The patch of target that this binder covers is built mostly from loops, with a little strand alongside, and it mixes greasy side chains with charged ones of both signs. It belongs to a DUF4352 domain-containing protein from the bacterium Jeotgalicoccus. The binder is a 68-residue minibinder of three helices, and the first two make the contacts. Nothing here comes from a lab bench: the structures are predicted, and every effect is called from how well a structure prediction model rates the interface.

Target sequence: MKRLLSLFILTLFLTACTIDSSEDKNTQKSEIPAPEPTEEVKTETLPEEEVPEDDRLQFGESAEIDDIELTIHDAEFTKERIPDHFETFEYVIKLSVTYKNNSAVVFPAGRDITITVNDETEATYYDMEGTLLQDVNQGESVTGDIYYAFNGQPEKITAKFEPLLNTEDEHTLFNVFPE

Starting binder sequence: NDLSEEELEEREFEARAILARLYRDNGGSNKFKKSGKKILKEALENPGISVEEVEEQMRRALEEALRQ

In silico complex, binder last:
């Protein structure tokens, strides 16, 4: 939809300057590594128990959180790709969904479903032309497709619905079986 | 003394509308989504925070999210 024009500063900061003199190979092979920021999750280490796969929702079932109702109808792998895209992905799936807005607020639909592959990789939104990304007025329903891209053989795909207006981190999990 | 139940409901509606608008108009950033929802939660729990203060906090959170 819209991109972040304010990225001016970011792009300039990627300047060749750092790359140029860069850390070059000579140095560094393993220093990546100080990777144990132990703090940020310690208090959150008690994530709520995730719903087992057998109790998650299936295609055609609906979840409603804060008066926003989501139904995931199906998913399919597609060979469609954004023309001339600078990034390629091994897999793209199309998720077909319906939002119904039973709330009192206009709801910006299309970014409330997170796709996780193999319980470890979060898929990237893949904004094909026609992707559902729009406001849903009170009392209205919208049906459309949302595309996600990822790499790596998918053995398990989970969709997490977590609407924007929910302040208690309430979510619902769906099993996703693309065709 | 000031805040009737109707006024509280209107305030909550306005706070939610601010979040939705800022989120939509700025590309749906996941980092802003997380911080914006936290600000909304605090505002709903603390009626003394004005709608103007809520918007200011959310705009600051948005700026921080876009900086990254």
């Amino acid at each position: 939809m819209k991109r972040l024009l304010s990225l001016f500063i970011l792009t300039l900061f990627l300047t060749a300057c750092t790359i140029d003199s860069s850390e070059d190979k000579n140095t560094q092979k393993s220093e990546i590594p100080a990777p144990e920021p132990t703090e940020e999750v310690k208090t959150e280490t008690l994530p709520e128990e995730e719903v087992p796969e057998d109790d998650r929702l299936q295609f055609g079932e609906s979840a409603e959180i804060d008066d926003i109702e989501l139904t995931i109808h199906d998913a399919e792998f597609t060979k469609e790709r954004i023309p001339d895209h600078f990034e390629t992905f091994e897999y793209v799936i199309k998720l077909s969904v319906t939002y119904k807005n039973n709330s009192a607020v206009v709801f910006p639909a299309g970014r409330d479903i997170t796709i996780t592959v193999n319980d470890e990789t979060e898929a990237t939104y893949y904004d094909m032309e026609g992707t559902l990304l729009q406001d849903v007025n009170q009392g209205e329903s919208v049906t459309g497709d949302i595309y996600y891209a990822f790499n790596g053989q998918p053995e398990k795909i989970t969709a997490k619905f977590e609407p924007l207006l929910n302040t208690e981190d309430e979510h619902t999990l769906f099993n996703v079986f693309p065709e | 003394n000031d805040l009737s139940e109707e006024e509280l409901e209107e305030r909550e509606f306005e706070a939610r509308a601010i979040l939705a608008r800022l989120y939509r108009d700025n590309g749906g950033s996941n980092k802003f989504k997380k911080s914006g929802k936290k600000i909304l939660k605090e505002a709903l729990e603390n009626p003394g925070i004005s709608v103007e203060e809520v918007e200011e906090q959310m705009r600051r959170a948005l700026e921080e999210a876009l900086r990254q």

In the starting design, binder helix 1 lays F13, R16, L19, A20 and Y23 over target residues V105, P108, R111, L164 and L165, while R24 forms a salt bridge with D135. From helix 2, K33 and K37 reach the target's 162–166 loop, L40 sits on T167, and K41 pairs with E168. E45 is a loose end, a negative charge close to the target's E168. This design is the first baseline, and each edit below is made on the best design so far.

What happens with E12Q/G28Y/K37R, which touches helix 1, the loop after it and helix 2? Predicted affinity increases by a large margin. Residues 12 and 28 start without steady contacts. Q12 stays that way, but Y28 now lies on the target's R111 and L133. R37 keeps K37's salt bridge with E162 and adds packing on it, though Y23 loses a hydrogen bond to the backbone of R111. The added aromatic contact may help, but the three edits share the credit. All three carry forward.

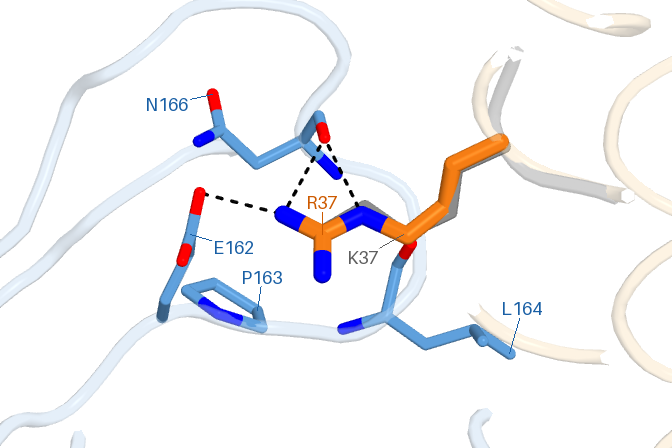
Close-up of K37R near target residues E162, P163, L164 and N166, with the old side chain gray, the new one orange and the target's residues blue. Dashes in these pictures mark polar contacts in a single prediction; some don't hold up in repeat predictions, and the text doesn't count them.

Can position 37 go back to lysine if a helix 3 residue changes too, as in R37K/E53R? Predicted affinity decreases sharply, and the baseline stays. R37 had paired with the target's E162 and hydrogen-bonded to the backbone of L164 and N166, while E53 touched nothing. The model no longer settles on a binding pose, so the new contacts can't be read. Lysine keeps the positive charge, and the starting design carried it here, so charge alone doesn't explain the drop.

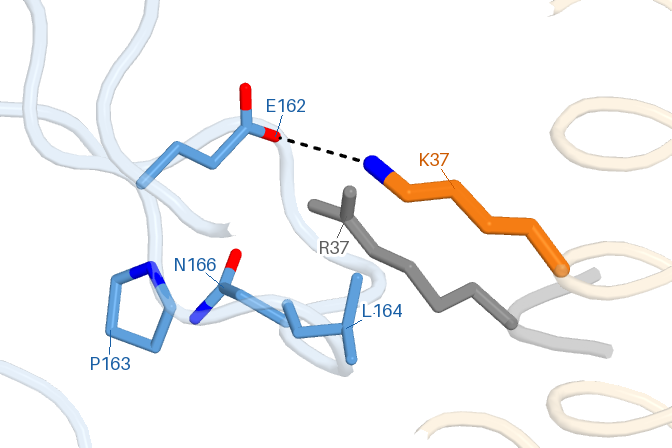
Close-up of R37K beside target residues E162, P163, L164 and N166.

Does the interface accept less charge, with R24Y on helix 1, K33V on helix 2 and Q68N at the tail? Predicted affinity falls a long way. In the baseline, R24 pairs with the target's D135 and rests on P108, and K33 hydrogen-bonds to the backbone of R111; Q68 is idle. Neither tyrosine nor valine carries a positive charge, so losing the partner for D135 is a likely factor, though the edits aren't separated.

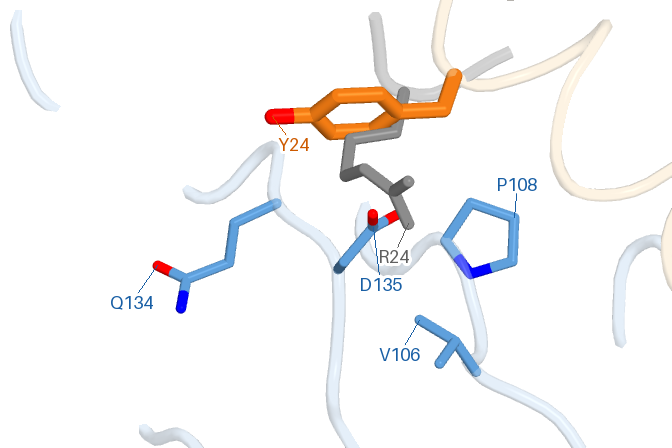
Close-up of R24Y near target residues V106, P108, Q134 and D135.

How much does the shape of a greasy residue matter? L19I swaps one for another on helix 1, alongside E56Q on helix 3, away from the target. This design shows a large decrease in predicted affinity. L19 had covered the target's L164 and L165, whereas E56 had no steady contact. Isoleucine matches leucine in size and greasiness, so neither property accounts for the result, and the contacts leave it open.

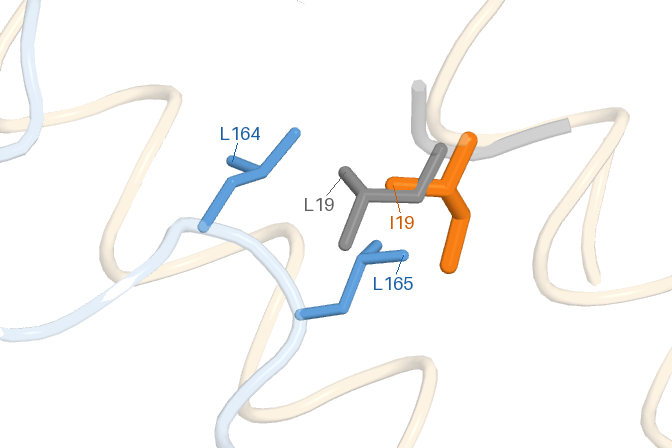
Close-up of L19I, laid onto the earlier design's pose, with target residues L164 and L165.

What do two small residues do, with A17S on helix 1 and E56G on helix 3? Predicted affinity increases greatly. Residue 17 only grazes the target's V105 before and after, and residue 56 has no steady contact in either design. The binder's pose shifts, but these contacts don't explain the size of the gain, and nothing separates the two edits. Both S17 and G56 join the baseline.

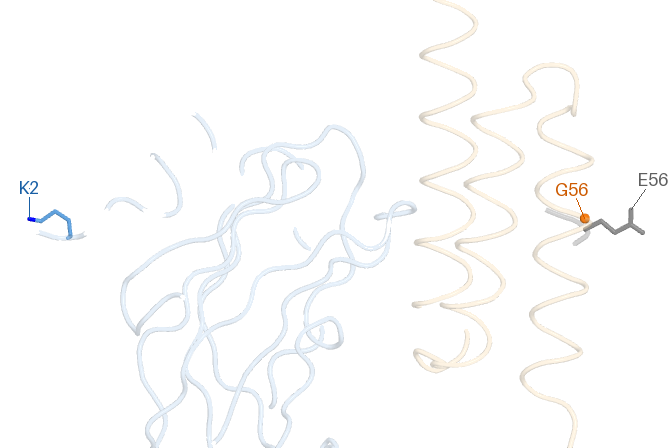
Close-up of E56G, with target residue K2 drawn.

Are Y28 and R37 replaceable by plainer side chains, as in Y28L/R37S? The predicted affinity drops heavily. Y28 had packed on the target's R111 and L133, and R37 had held E162 through a salt bridge while hydrogen-bonding along the backbone from E162 to N166. Leucine lacks tyrosine's aromatic ring, and serine is short and uncharged, so it can't replace that salt bridge. Which loss weighs more is unknown.

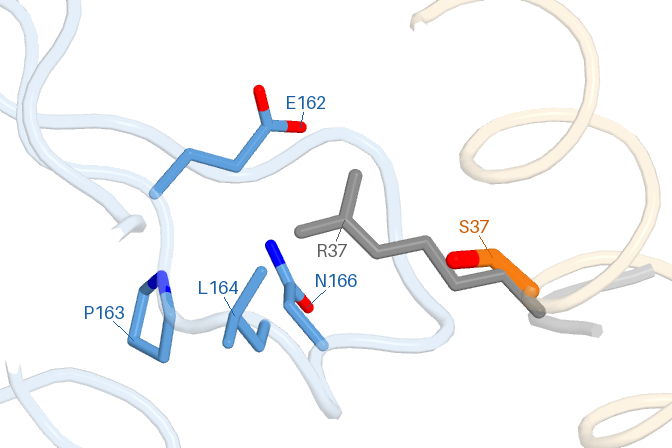
Close-up of R37S with target residues E162, P163, L164 and N166.

Can helix 1 take a charge in its greasy stretch if its neighbor grows, as in L19K/A20L? Here too, predicted affinity decreases by a wide margin, although the model still offers a readable pose. K19 hydrogen-bonds to the backbone of the target's L164 and stays on L165, but no longer packs on L164. L20 keeps A20's contact with P108. As the pose shifts, R37 gains contacts with N166 but loses its hydrogen bonds to the backbone of E162 and P163. A charged group in place of a greasy one probably suits the leucines less well.

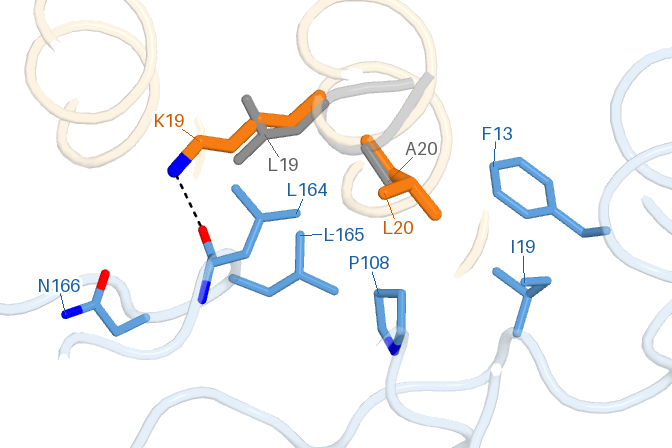
Close-up of A20L and L19K, with the old binder laid onto the new pose, near target residues P108, L164, L165 and N166.

What if three helix 1 contacts change at once, through L19E, Y23F and R24S? The model predicts much weaker affinity. L19 had packed on the target's L164 and L165, Y23 on P108 and L164, and R24 had paired with D135. E19 puts a negative charge where a greasy residue sat, and S24 cannot form the salt bridge; either could contribute. Y23F is the mildest change, removing only a hydroxyl, but its own effect is hidden.

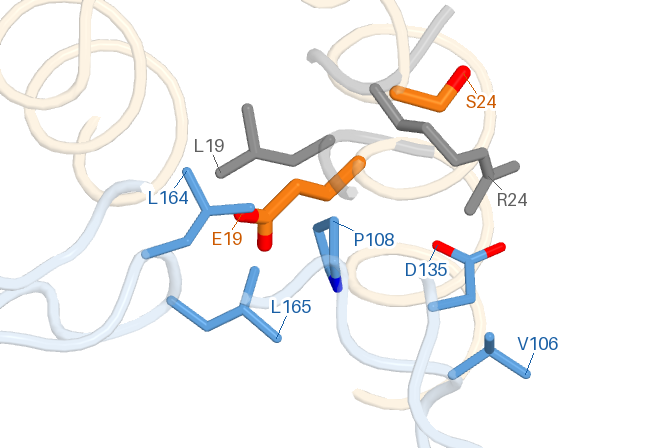
Close-up of R24S and L19E, laid onto the earlier design's pose, with target residues V106, P108, D135, L164 and L165.

Do the helix 2 lysines need their charge? K33N/K41N replaces both with a shorter, neutral side chain. Predicted affinity again goes down substantially. K33 had hydrogen-bonded to the backbone of the target's R111 and packed on L164; K41 had paired with E168 and lain on T167. Asparagine can still hydrogen-bond but can't form a salt bridge, so the unanswered charge on E168 is a plausible cost.

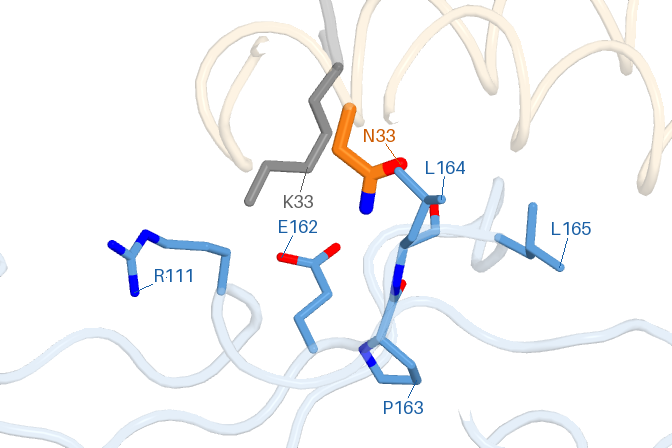
Close-up of K33N, laid onto the earlier design's pose, near target residues R111, E162, P163, L164 and L165.

Does more bulk on helix 1 buy more contact, with A20V/Y23W? It does, yet predicted affinity decreases strongly. V20 keeps A20's place on the target's P108 and adds L165, while W23 keeps P108 and L164 and adds R111. Listed contacts only grow, so they don't explain the result. It is a useful caution against judging an interface by counting neighbors.

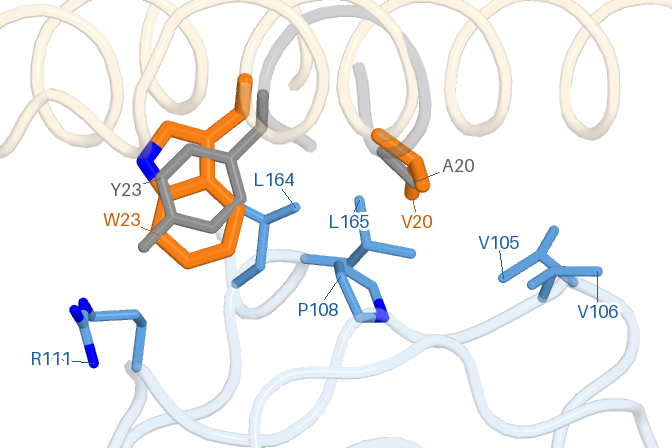
Close-up of A20V and Y23W with target residues V105, V106, P108, R111, L164 and L165.

How does the interface respond to R24P on helix 1 together with R37I and L40V on helix 2? With a steep decrease in predicted affinity. Two arginines leave, one paired with the target's D135 and the other with E162, and neither proline nor isoleucine can restore a salt bridge. L40, which had packed on L165 and T167, also becomes smaller. The loss of both charge pairs is the simplest inference, but the edits can't be ranked.

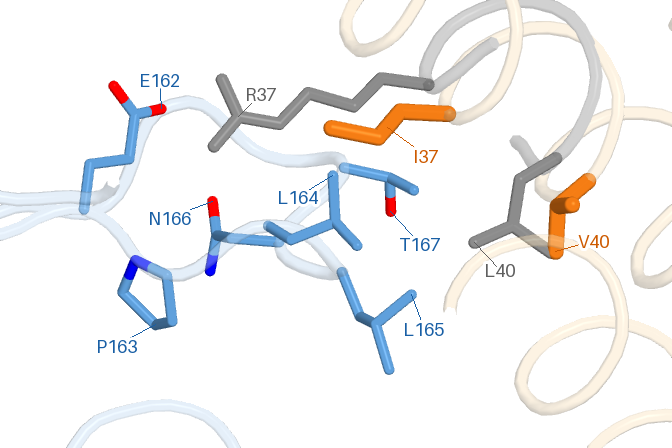
Close-up of R37I and L40V, laid onto the earlier design's pose, near target residues E162, P163, L164, L165, N166 and T167.

What about A20L/L40I/K41Q, which enlarges one residue, reshapes another and neutralizes a third? Predicted affinity is far lower than the baseline's. A20 had sat against the target's P108, L40 against L165 and T167, and K41 had paired with E168. Glutamine is polar but uncharged, so it gives up that pairing. The extra size at position 20 may also fit poorly, though neither idea is tested alone.

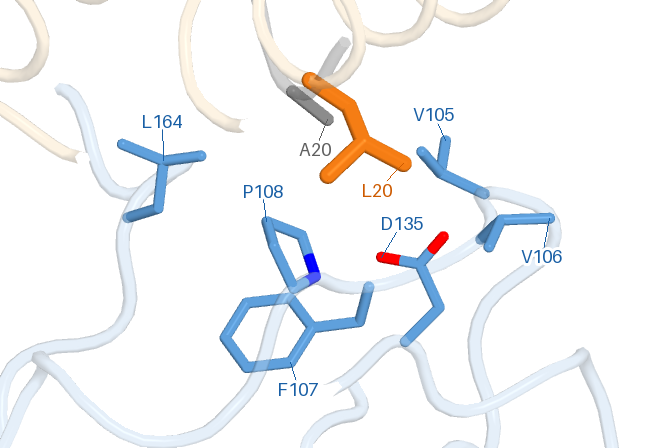
Close-up of A20L, laid onto the earlier design's pose, near target residues V105, V106, F107, P108, D135 and L164.

Can edits outside the contact surface matter? E5P sits near the start of helix 1 and N30E near the start of helix 2. Apparently they can, since predicted affinity decreases markedly. Neither position has a steady target contact before or after, but the pose shifts. The contacts give no reason for the drop and don't say which edit drives it.

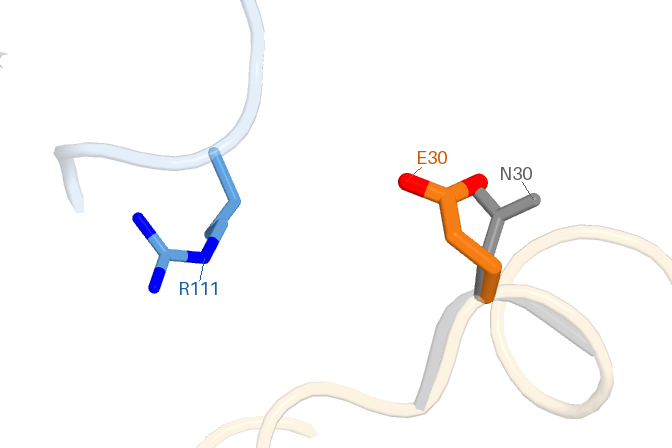
Close-up of N30E, with the old binder laid onto the new pose, and target residue R111.

What does reversing a charge do? R24E places a negative residue on helix 1, and K41L makes a helix 2 lysine greasy. The predicted affinity suffers a major decrease. R24 had paired with the target's D135, so E24 would set like charges near each other, and L41 cannot pair with E168 as K41 did. Repulsion at D135 is a reasonable inference, with K41L as a possible partner in the loss.

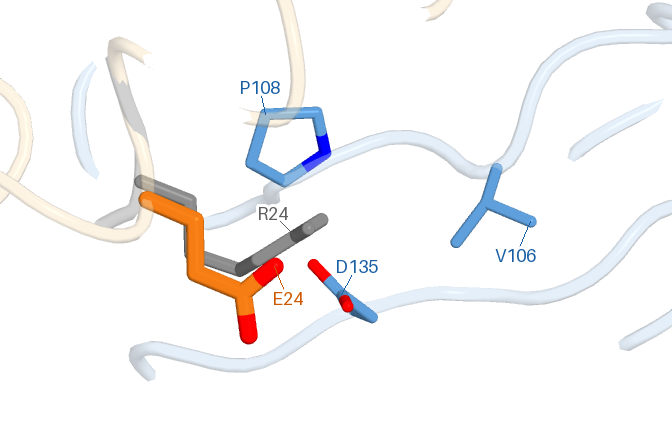
Close-up of R24E, laid onto the earlier design's pose, with target residues V106, P108 and D135.

Is there room for an aromatic ring on helix 1, with L19F beside a charge-removing R16Q? Predicted affinity increases, plainly though less dramatically than in the earlier gains. F19 stays on the target's L164 and L165, as L19 did, and Q16 keeps R16's contact with L165 while adding V105. R16 had no salt bridge to lose. A larger greasy surface at 19 may help, but the two edits arrive together. Q16 and F19 enter the baseline.

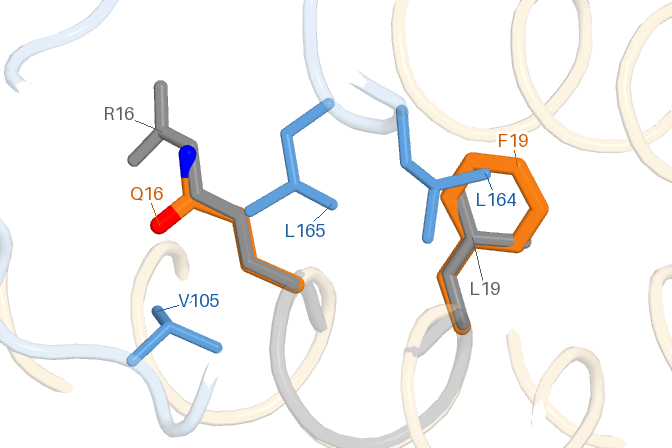
Close-up of R16Q and L19F near target residues V105, L164 and L165.

Can A20E, R24M and R37Y be absorbed by this newer baseline? Predicted affinity decreases drastically. A20 had rested on the target's P108, R24 had paired with D135, and R37 with E162. Methionine and tyrosine are both neutral, so both salt bridges lose their positive partner, while E20 adds a negative charge in a small, greasy spot. Any of these could matter.

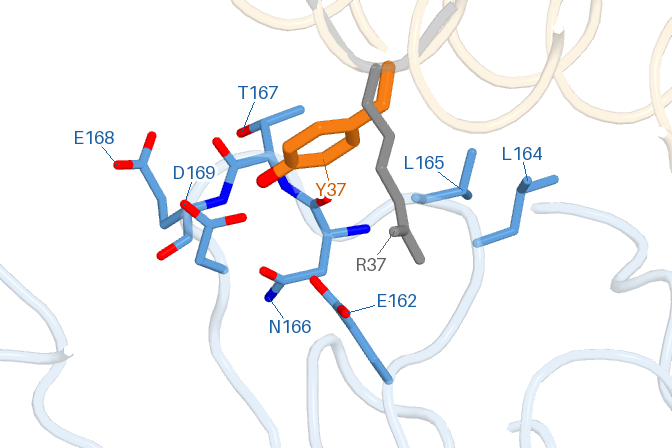
Close-up of R37Y, laid onto the earlier design's pose, with target residues E162, L164, L165, N166, T167, E168 and D169.

Does a histidine serve in place of arginine when a nearby aromatic also goes, as in Y23N/R37H? No: predicted affinity shows another large decrease. Y23 had packed on the target's P108 and L164, and asparagine is smaller, polar and not aromatic. Histidine is shorter than arginine and often uncharged, so it is a weaker match for E162. The two losses remain entangled.

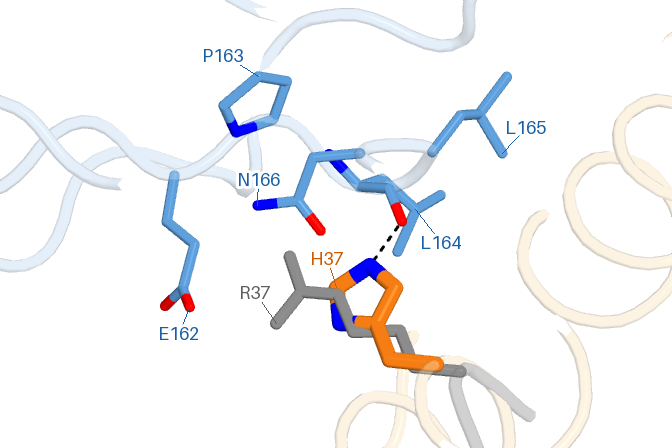
Close-up of R37H near target residues E162, P163, L164, L165 and N166.

The overall best is therefore the baseline that gained R16Q/L19F. Relative to the start it carries E12Q, R16Q, A17S, L19F, G28Y, K37R and E56G, and its predicted affinity is far higher.

Final binder sequence: NDLSEEELEERQFEAQSIFARLYRDNGYSNKFKKSGRKILKEALENPGISVEEVEGQMRRALEEALRQ

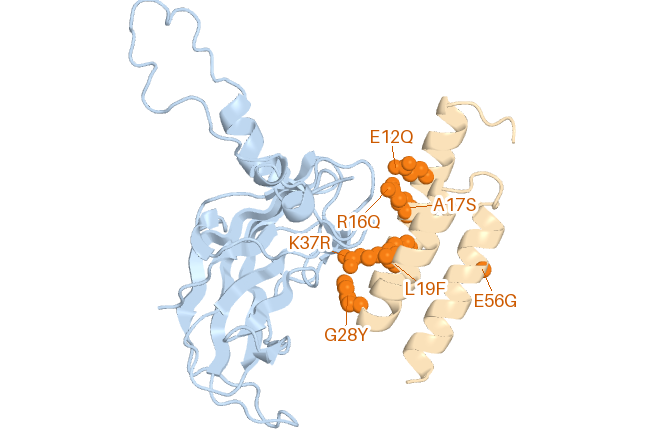
The whole final complex, with the target pale blue, the binder pale orange and the side chains that differ from the start shown as orange spheres.

What does this target want from a binder? The predictions favor a greasy helix 1 face against V105, P108, L164 and L165. Position 19 does best with phenylalanine, although that edit came with R16Q; isoleucine, lysine and glutamate all appear in designs that lose. Position 20 favors alanine, since valine, leucine and glutamate all coincide with large drops. Position 23 favors tyrosine over phenylalanine, tryptophan or asparagine, and in the loop, Y28 looks better than leucine against R111 and L133.

Around that face, the predictions favor positive charge opposite the target's acids: R24 for D135, R37 for E162 and K41 for E168. No replacement tried at these three places holds up, and at 37 even lysine falls short of arginine in the improved binder. K33 and L40 also look best left alone. Nearly all these losses come from combined edits, so they are grounds for caution more than proof about any single residue.

What to avoid, then, is neutral or negative side chains at the salt bridges, charge at position 19, and extra bulk at position 20. Quiet positions deserve care too, because edits with no steady contact accompany both a large gain and a large loss. One question stays open: E45 still sits near E168 with the same charge, and no design here changes it.